Tuning a nanobody against a plasmid stabilization system protein

The starting design is a nanobody that rests against several strands and neighbouring loops of a plasmid stabilization system protein, using its three binding loops (CDRs) and part of its framework. Nothing here is measured: every structure and outcome is a computed prediction.

Target: MSFQVRWSAAARADLLRLHDFLLDRAQTVEDLGAADLAIAAVEHAVANQLSRTPFIFRRVGASLTTRELIIPHGTTGYVARYEILPEIVLILGVRHQREEDYH

Starting nanobody: EVQLLESGGGEVQPGGSLRLSCAASGFTFSDYPMHWYRQAPGKQREWVSTILSSGYTEYASSVKGRFTISRDNAKNTLYLQMSSLRAEDTAVYYCAKMDISDSGDSYSMYWGQGTLVTVKP

Structure prediction before any mutation:
Amino acid sequence: MSFQVRWSAAARADLLRLHDFLLDRAQTVEDLGAADLAIAAVEHAVANQLSRTPFIFRRVGASLTTRELIIPHGTTGYVARYEILPEIVLILGVRHQREEDYH
Amino acid sequence: EVQLLESGGGEVQPGGSLRLSCAASGFTFSDYPMHWYRQAPGKQREWVSTILSSGYTEYASSVKGRFTISRDNAKNTLYLQMSSLRAEDTAVYYCAKMDISDSGDSYSMYWGQGTLVTVKP
């Protein structure tokens, strides 16, 4: 079964916030490229894994359909929170692993 | 057992409004996303709108800005407020709840019997 991945406005804003955080801390040209690669890694993991096997990742709360995907990247990682809908996976938010709860 | 019962369909002129209701039972309503689907004559059933347990909503592009999904958890009732209705909105409207298979690798849907909405030309 294949799912169409759809990004909520909040999740798109999260990607911009995460990218801005990385750019604000960048000190070299290589750091700018690394920031782009980190966001691309999140987008690729979401597109590939959640379109194919959204049911295998951990649940959030009582709902069977609200889940989180852990996305390792380098020495750290990101977390995408999503909802499984019929034929659709809706990305609700993205955070860095060391951030607090989603807004 | 899960039961879903839609009501509120009828005939309406273009530009008119209707409110659909779906009475739900057999599960903890407030814990689950709820969905509206519709099926026009000769077409496949299509997704219309979803409301999550948190209250977050999403809409098909064809209805966004015209339809409003809502829920009343105290009454175990799902609603669809439809406005600015068009001929292409003519369909049987279904309330739906997703059920995930025991293996967690697939899903199926519980459907109501549907309520007919006819927008006169």

Numbering runs sequentially along each chain, not by an antibody scheme. The binder's Tyr37, Met98, Tyr107 and Met109 gather around Pro86 in a target loop, while its Pro33, Leu52, Tyr56 and Glu58 cover the target's strand residues Glu83, Leu90 and Leu92. Every substitution is in the binder, and each variant is compared with its parent, the best design so far.

Q: Tyr56 in CDR2 lies against target Leu92. In the model, does p.Tyr56Asn tighten or loosen the complex?

A: It tightens the modelled complex greatly, and this variant becomes the parent. Asn56 has no lasting contact, but binder Glu58 now reaches Leu92, and binder Tyr37 hydrogen-bonds to the backbone of target Pro86, a residue that binder Tyr107 lets go of. Removing the bulky ring may let the nanobody settle better.

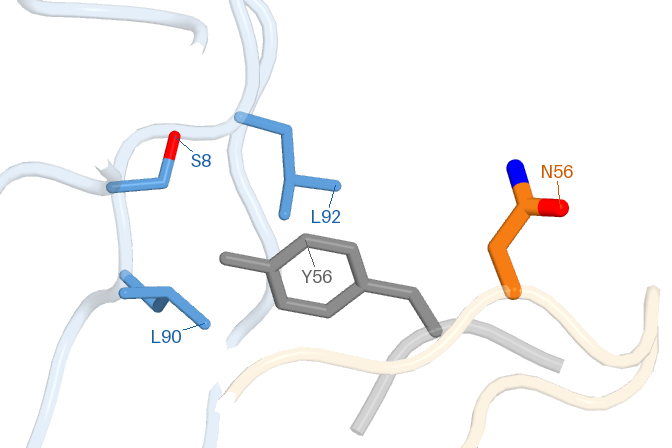
The p.Tyr56Asn site, with the old side chain gray, the new one orange, and target Ser8, Leu90 and Leu92 blue. Dashes in these pictures mark polar contacts in a single prediction; some don't hold up in repeat predictions, and the text doesn't count them.

Q: Thr50 in CDR2 grazes target Leu85, while Met98 in CDR3 nestles among target Phe3, Thr65, Ile84, Leu85 and Pro86. True or false: p.Thr50Tyr with p.Met98Trp weakens predicted binding.

A: True, and by a lot. The model finds no reliable placement for the nanobody. Either large ring could crowd the interface.

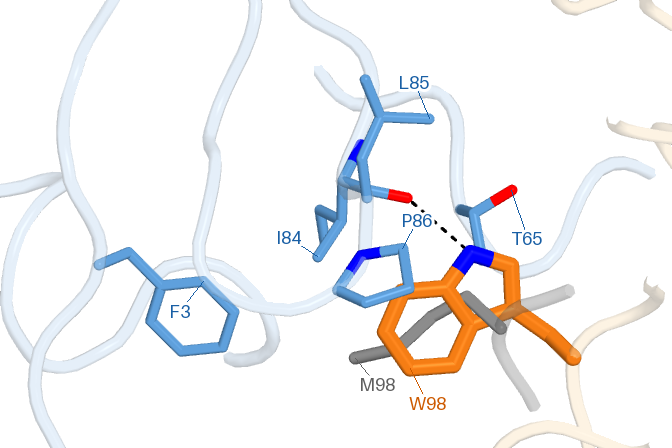
The p.Met98Trp site with target Phe3, Thr65, Ile84, Leu85 and Pro86.

Q: Glu58 in CDR2 lies across target Leu90 and Leu92. Does p.Glu58Asp compromise predicted binding relative to the parent?

A: Yes, severely, and the docking becomes uncertain. Aspartate keeps the charge but is one carbon shorter, so reaching those leucines probably matters.

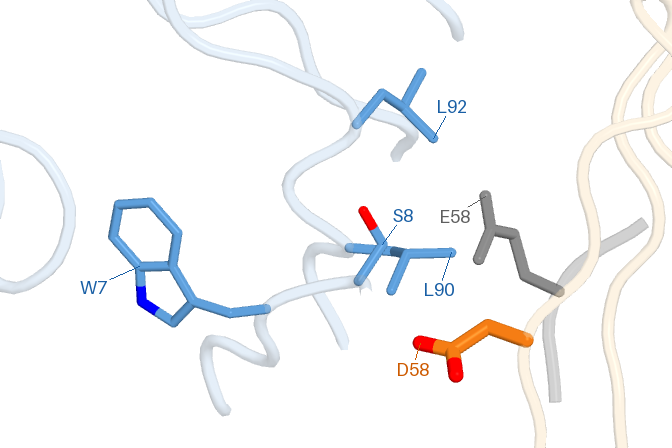
The p.Glu58Asp site with target Trp7, Ser8, Leu90 and Leu92.

Q: Leu52 in CDR2 touches target Glu83, whereas Asp31 in CDR1 and Asp105 in CDR3 have no regular partner. What is the predicted effect of combining p.Asp31Glu, p.Leu52Thr and p.Asp105Pro?

A: Decline. It is steep, and no convincing complex emerges. Lost leucine packing or a proline-stiffened CDR3 could be responsible, but the effects cannot be separated.

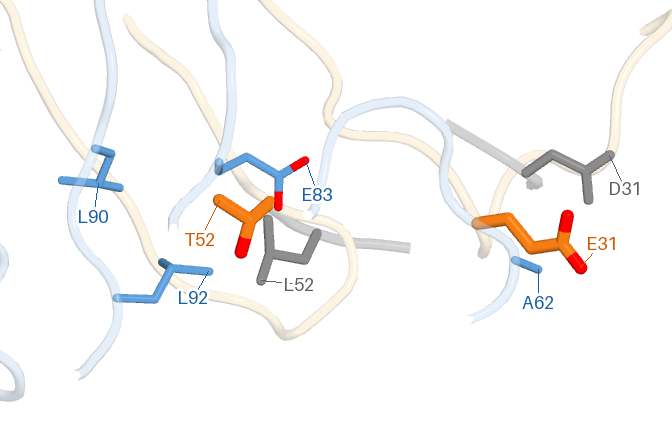
The p.Leu52Thr and p.Asp31Glu sites with target Ala62, Glu83, Leu90 and Leu92.

Q: Met98 fits against target Phe3, Thr65 and the stretch from Ile84 to Pro86. How would p.Met98Tyr alone change engagement?

A: It sharply weakens predicted engagement, leaving no dependable arrangement. A rigid ring may not fit where flexible methionine does.

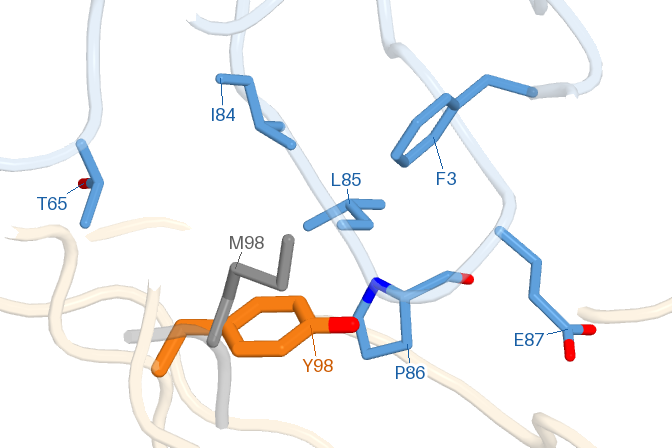
The p.Met98Tyr site with target Phe3, Thr65 and Ile84 through Glu87.

Q: Ala96 in CDR3 skims target Pro86, beside the largely nonpolar patch that holds binder Met98. With p.Ala96Ile and p.Met98Gln, does the binder become less sticky?

A: Yes, far less sticky in the prediction, with no settled binding position. Extra bulk at 96, a polar amide at 98, or both may be to blame.

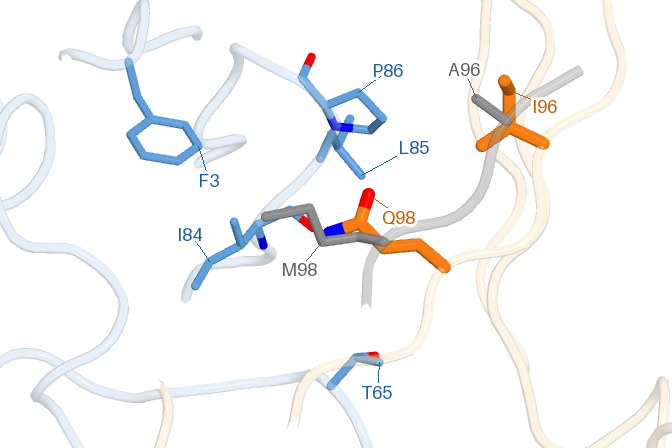
The p.Met98Gln and p.Ala96Ile sites with target Phe3, Thr65 and Ile84 through Pro86.

Q: Pro33 in CDR1 and Leu52 both meet target Glu83, and Tyr107 in CDR3 touches target Met1 and Phe55. Do p.Pro33Ala, p.Leu52Phe and p.Tyr107Phe together tighten or loosen the complex?

A: Neither; predicted binding is about the same, so the parent stays. Ala33 only brushes Glu83, Phe52 adds target Leu92, and Phe107 keeps Phe55 while trading Met1 for target Phe3. Gains and losses may cancel.

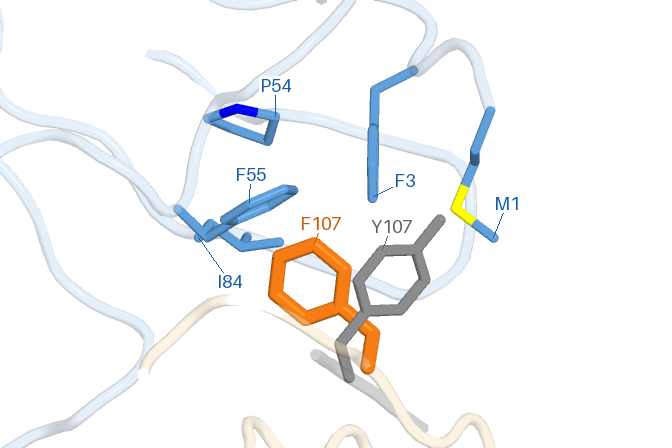
The p.Tyr107Phe site with target Met1, Phe3, Pro54, Phe55 and Ile84.

Q: His35 in CDR1 presses on target Leu85 and Pro86, and Tyr107 on target Met1 and Phe55. True or false: p.His35Phe with p.Tyr107Val makes a weaker binder.

A: True, it is predicted to be much weaker, and its position is unresolved. Phenylalanine may fit poorly in histidine's place, or valine may fall short of Phe55.

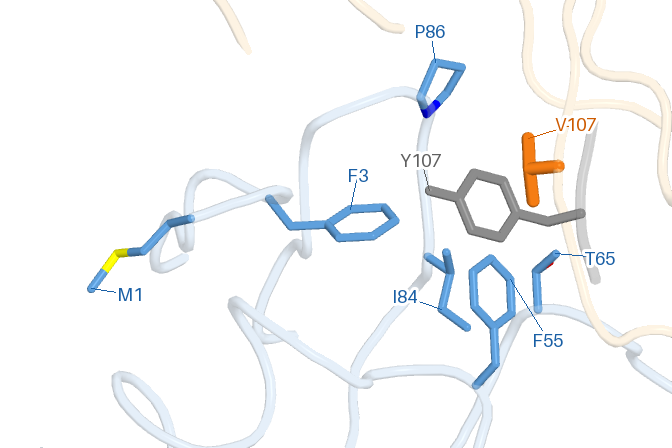
The p.Tyr107Val site with target Met1, Phe3, Phe55, Thr65, Ile84 and Pro86.

Q: Pro33 rests on target Glu83. Does p.Pro33Ala by itself compromise binding?

A: No, it is a predicted improvement and is carried forward. Ala33 still touches Glu83, so the contacts do not explain the gain. Perhaps CDR1 benefits from a less constrained backbone.

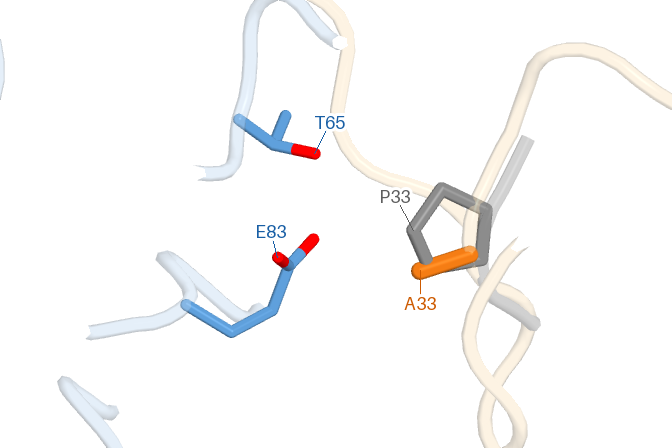
The p.Pro33Ala site with target Thr65 and Glu83.

Q: In this parent, Met98 contacts target Phe3, Phe55, Thr65, Ile84 and Pro86. What verdict describes the predicted consequence of p.Met98Ile?

A: Decline. The drop is large, and the model cannot place the binder with confidence. Isoleucine is also hydrophobic, but its branched shape may be awkward among these neighbours.

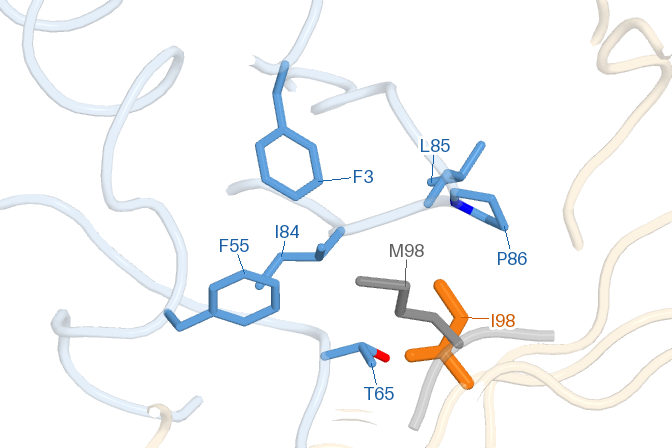
The p.Met98Ile site with target Phe3, Phe55, Thr65 and Ile84 through Pro86.

Q: Leu52 leans on target Glu83. How would p.Leu52Val change engagement?

A: It greatly weakens modelled engagement. Val52 retains Glu83, while binder His35 loses target Pro86 and binder Glu58 picks up target Ser8. The shorter side chain may subtly alter how the nanobody sits.

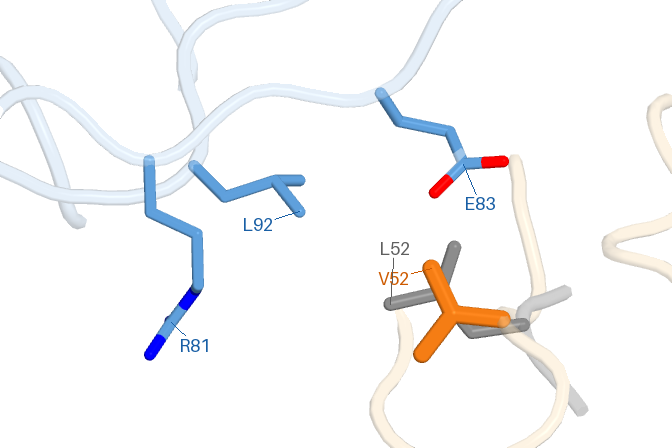
The p.Leu52Val site with target Arg81, Glu83 and Leu92.

Q: Met109 in CDR3 touches target Met1, Phe3, Pro86 and Glu87. Does p.Met109Gln make the binder less sticky?

A: No, it is predicted to be about equally sticky, and the parent is retained. Gln109 keeps only Pro86, suggesting that methionine's other contacts add little.

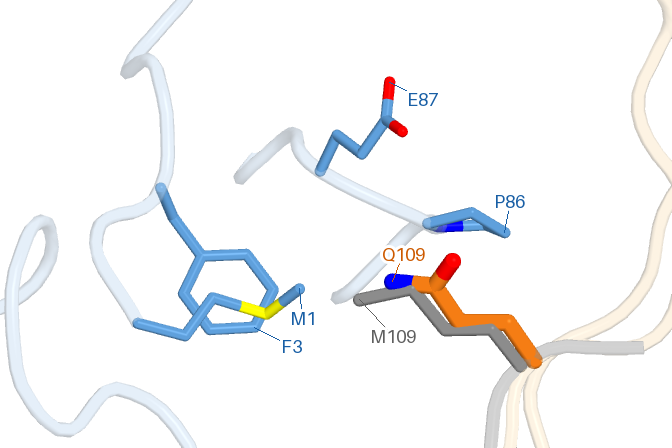
The p.Met109Gln site with target Met1, Phe3, Pro86 and Glu87.

Q: Asp99 in CDR3 makes no persistent contact with the target. Does p.Asp99Arg tighten or loosen the modelled complex?

A: It loosens it considerably. Arg99 finds no partner either, but the nanobody shifts. Binder Arg45 loses its salt bridge to target Glu87 and binder Tyr37 leaves target Ile88, although binder Tyr107 gains a hydrogen bond to the Glu87 backbone. Asp99 may help shape CDR3.

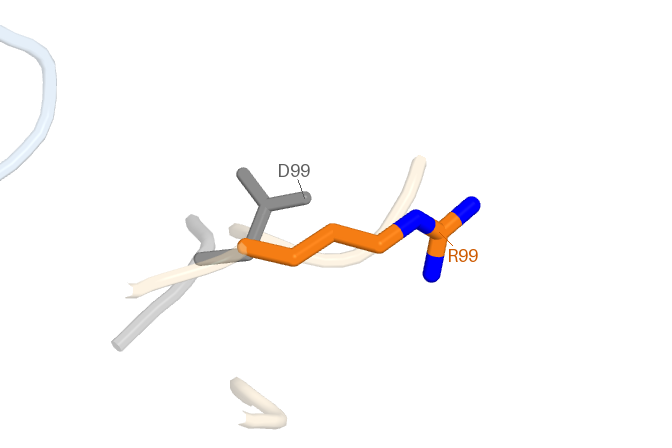
The p.Asp99Arg site, with no target residue near enough to draw.

Q: In CDR3, Lys97 just reaches target Pro86, and Ile100 sits against target Phe55, Thr65 and Ile84. True or false: p.Lys97Leu with p.Ile100Gln weakens binding.

A: True, predicted binding is far weaker. Leu97 remains peripheral, while Gln100 loses Thr65 and hydrogen-bonds to target Arg67. That bond may not repay putting a polar group on a greasy patch, though Leu97 could also contribute.

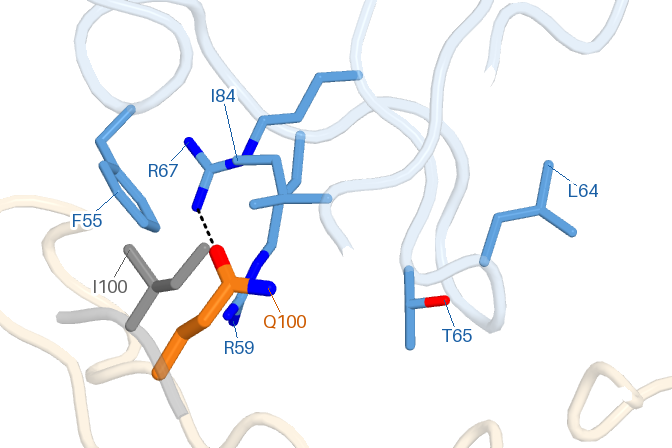
The p.Ile100Gln site with target Phe55, Arg59, Leu64, Thr65, Arg67 and Ile84.

Q: Lys97 grazes target Pro86, while Met98 and Met109 both count target Phe3 and Pro86 among their partners. Does combining p.Lys97Tyr, p.Met98Ile and p.Met109Pro compromise binding?

A: No, predicted binding improves, and all three enter the parent. Tyr97 hardly meets Pro86, Pro109 rests on it, and Ile98 covers target Ile84, Leu85 and Pro86. Since Ile98 alone is harmful, one or both companions probably reshape the base of CDR3 to accommodate it.

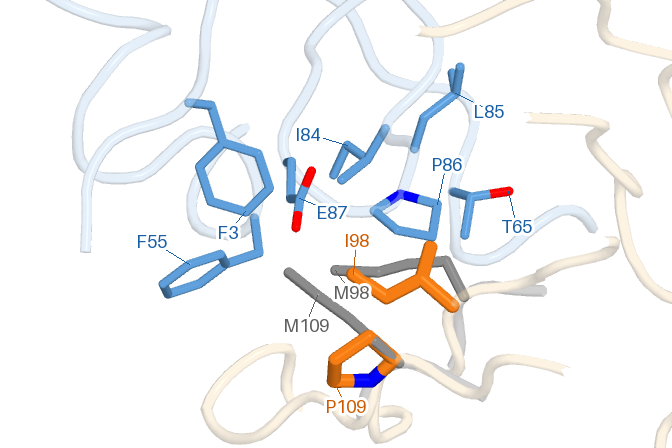
The p.Met98Ile and p.Met109Pro sites with target Phe3, Phe55, Thr65 and Ile84 through Glu87.

Q: His35 contacts target Leu85 and Pro86, Ile100 contacts target Phe55, Thr65 and Ile84, and Gly104 in CDR3 brushes Phe55. What do p.His35Phe, p.Ile100Leu and p.Gly104Ala together do to predicted binding?

A: Decline. It is a large one, with no trustworthy docking. Both variants containing Phe35 fare badly, which makes it a suspect, but neither isolates it.

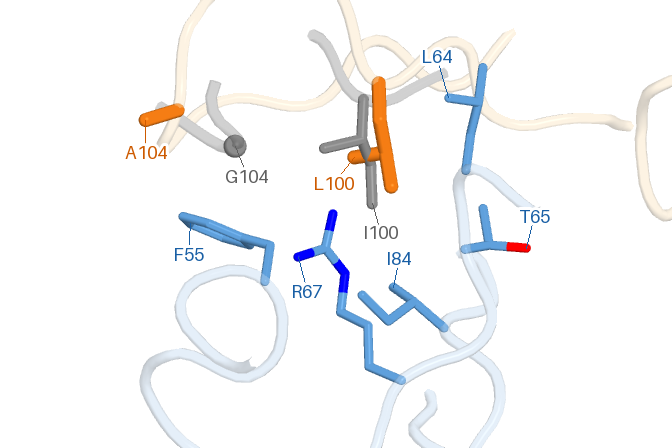
The p.Ile100Leu and p.Gly104Ala sites with target Phe55, Leu64, Thr65, Arg67 and Ile84.

Q: Ser53 in CDR2 has no stable target partner, and Pro109 lies on target Pro86. How would p.Ser53Tyr with p.Pro109Leu change engagement?

A: The pair strengthens predicted engagement and is kept. Tyr53 reaches Ala62 and Ser63 in a target loop, Leu109 holds Pro86, and binder Ile98 gains target Phe3. The broader footprint probably helps, though neither substitution can take sole credit.

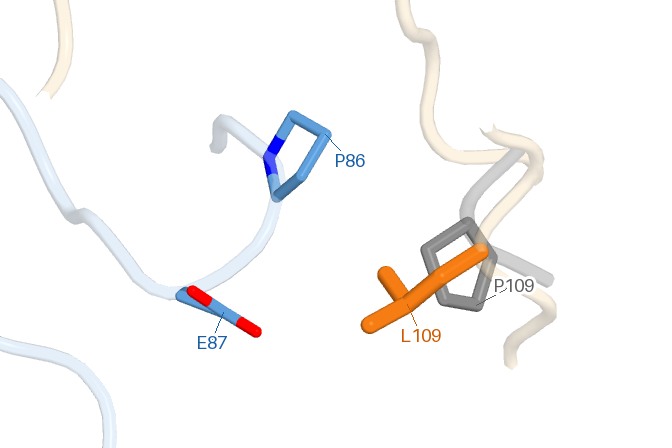
The p.Pro109Leu site with target Pro86 and Glu87.

This last variant is the best overall and is predicted to bind far better than the start. It carries p.Pro33Ala, p.Ser53Tyr, p.Tyr56Asn, p.Lys97Tyr, p.Met98Ile and p.Met109Leu.

Final nanobody: EVQLLESGGGEVQPGGSLRLSCAASGFTFSDYAMHWYRQAPGKQREWVSTILYSGNTEYASSVKGRFTISRDNAKNTLYLQMSSLRAEDTAVYYCAYIDISDSGDSYSLYWGQGTLVTVKP

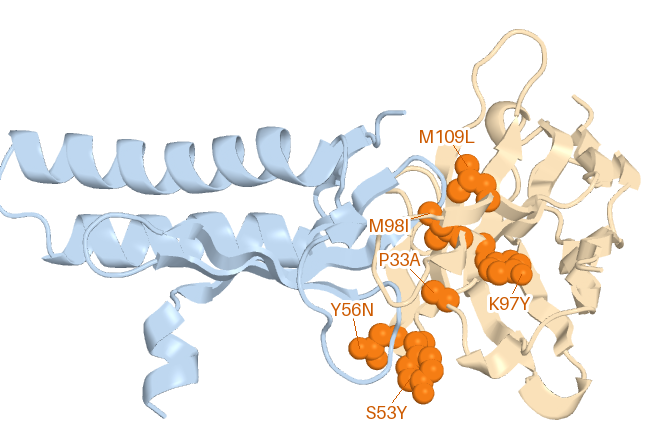
The final complex, with the target pale blue, the binder pale orange and the side chains that differ from the start as orange spheres.

The predictions favor a binder that encloses target Pro86 and covers the nonpolar surface nearby. Binder His35, Tyr37, Ile98, Leu109 and Trp111 surround that proline, Trp47 lies on the adjoining strands, and Ile100 and Tyr107 meet target Phe55. The polar anchors are the hydrogen bond from binder Tyr37 to the Pro86 backbone and the salt bridge from binder Arg45 to target Glu87.

On the binder, they favor alanine over proline at 33, leucine over valine at 52, asparagine over tyrosine at 56, and glutamate's reach at 58. Position 98 suits methionine, or isoleucine when its neighbours change too. Position 109 is more forgiving, and tyrosine at 53 may usefully extend the interface. The predictions argue against aromatic rings at 98 and arginine at 99 and, less certainly because they come in combinations, against phenylalanine at 35, glutamine at 98 or 100, and valine at 107.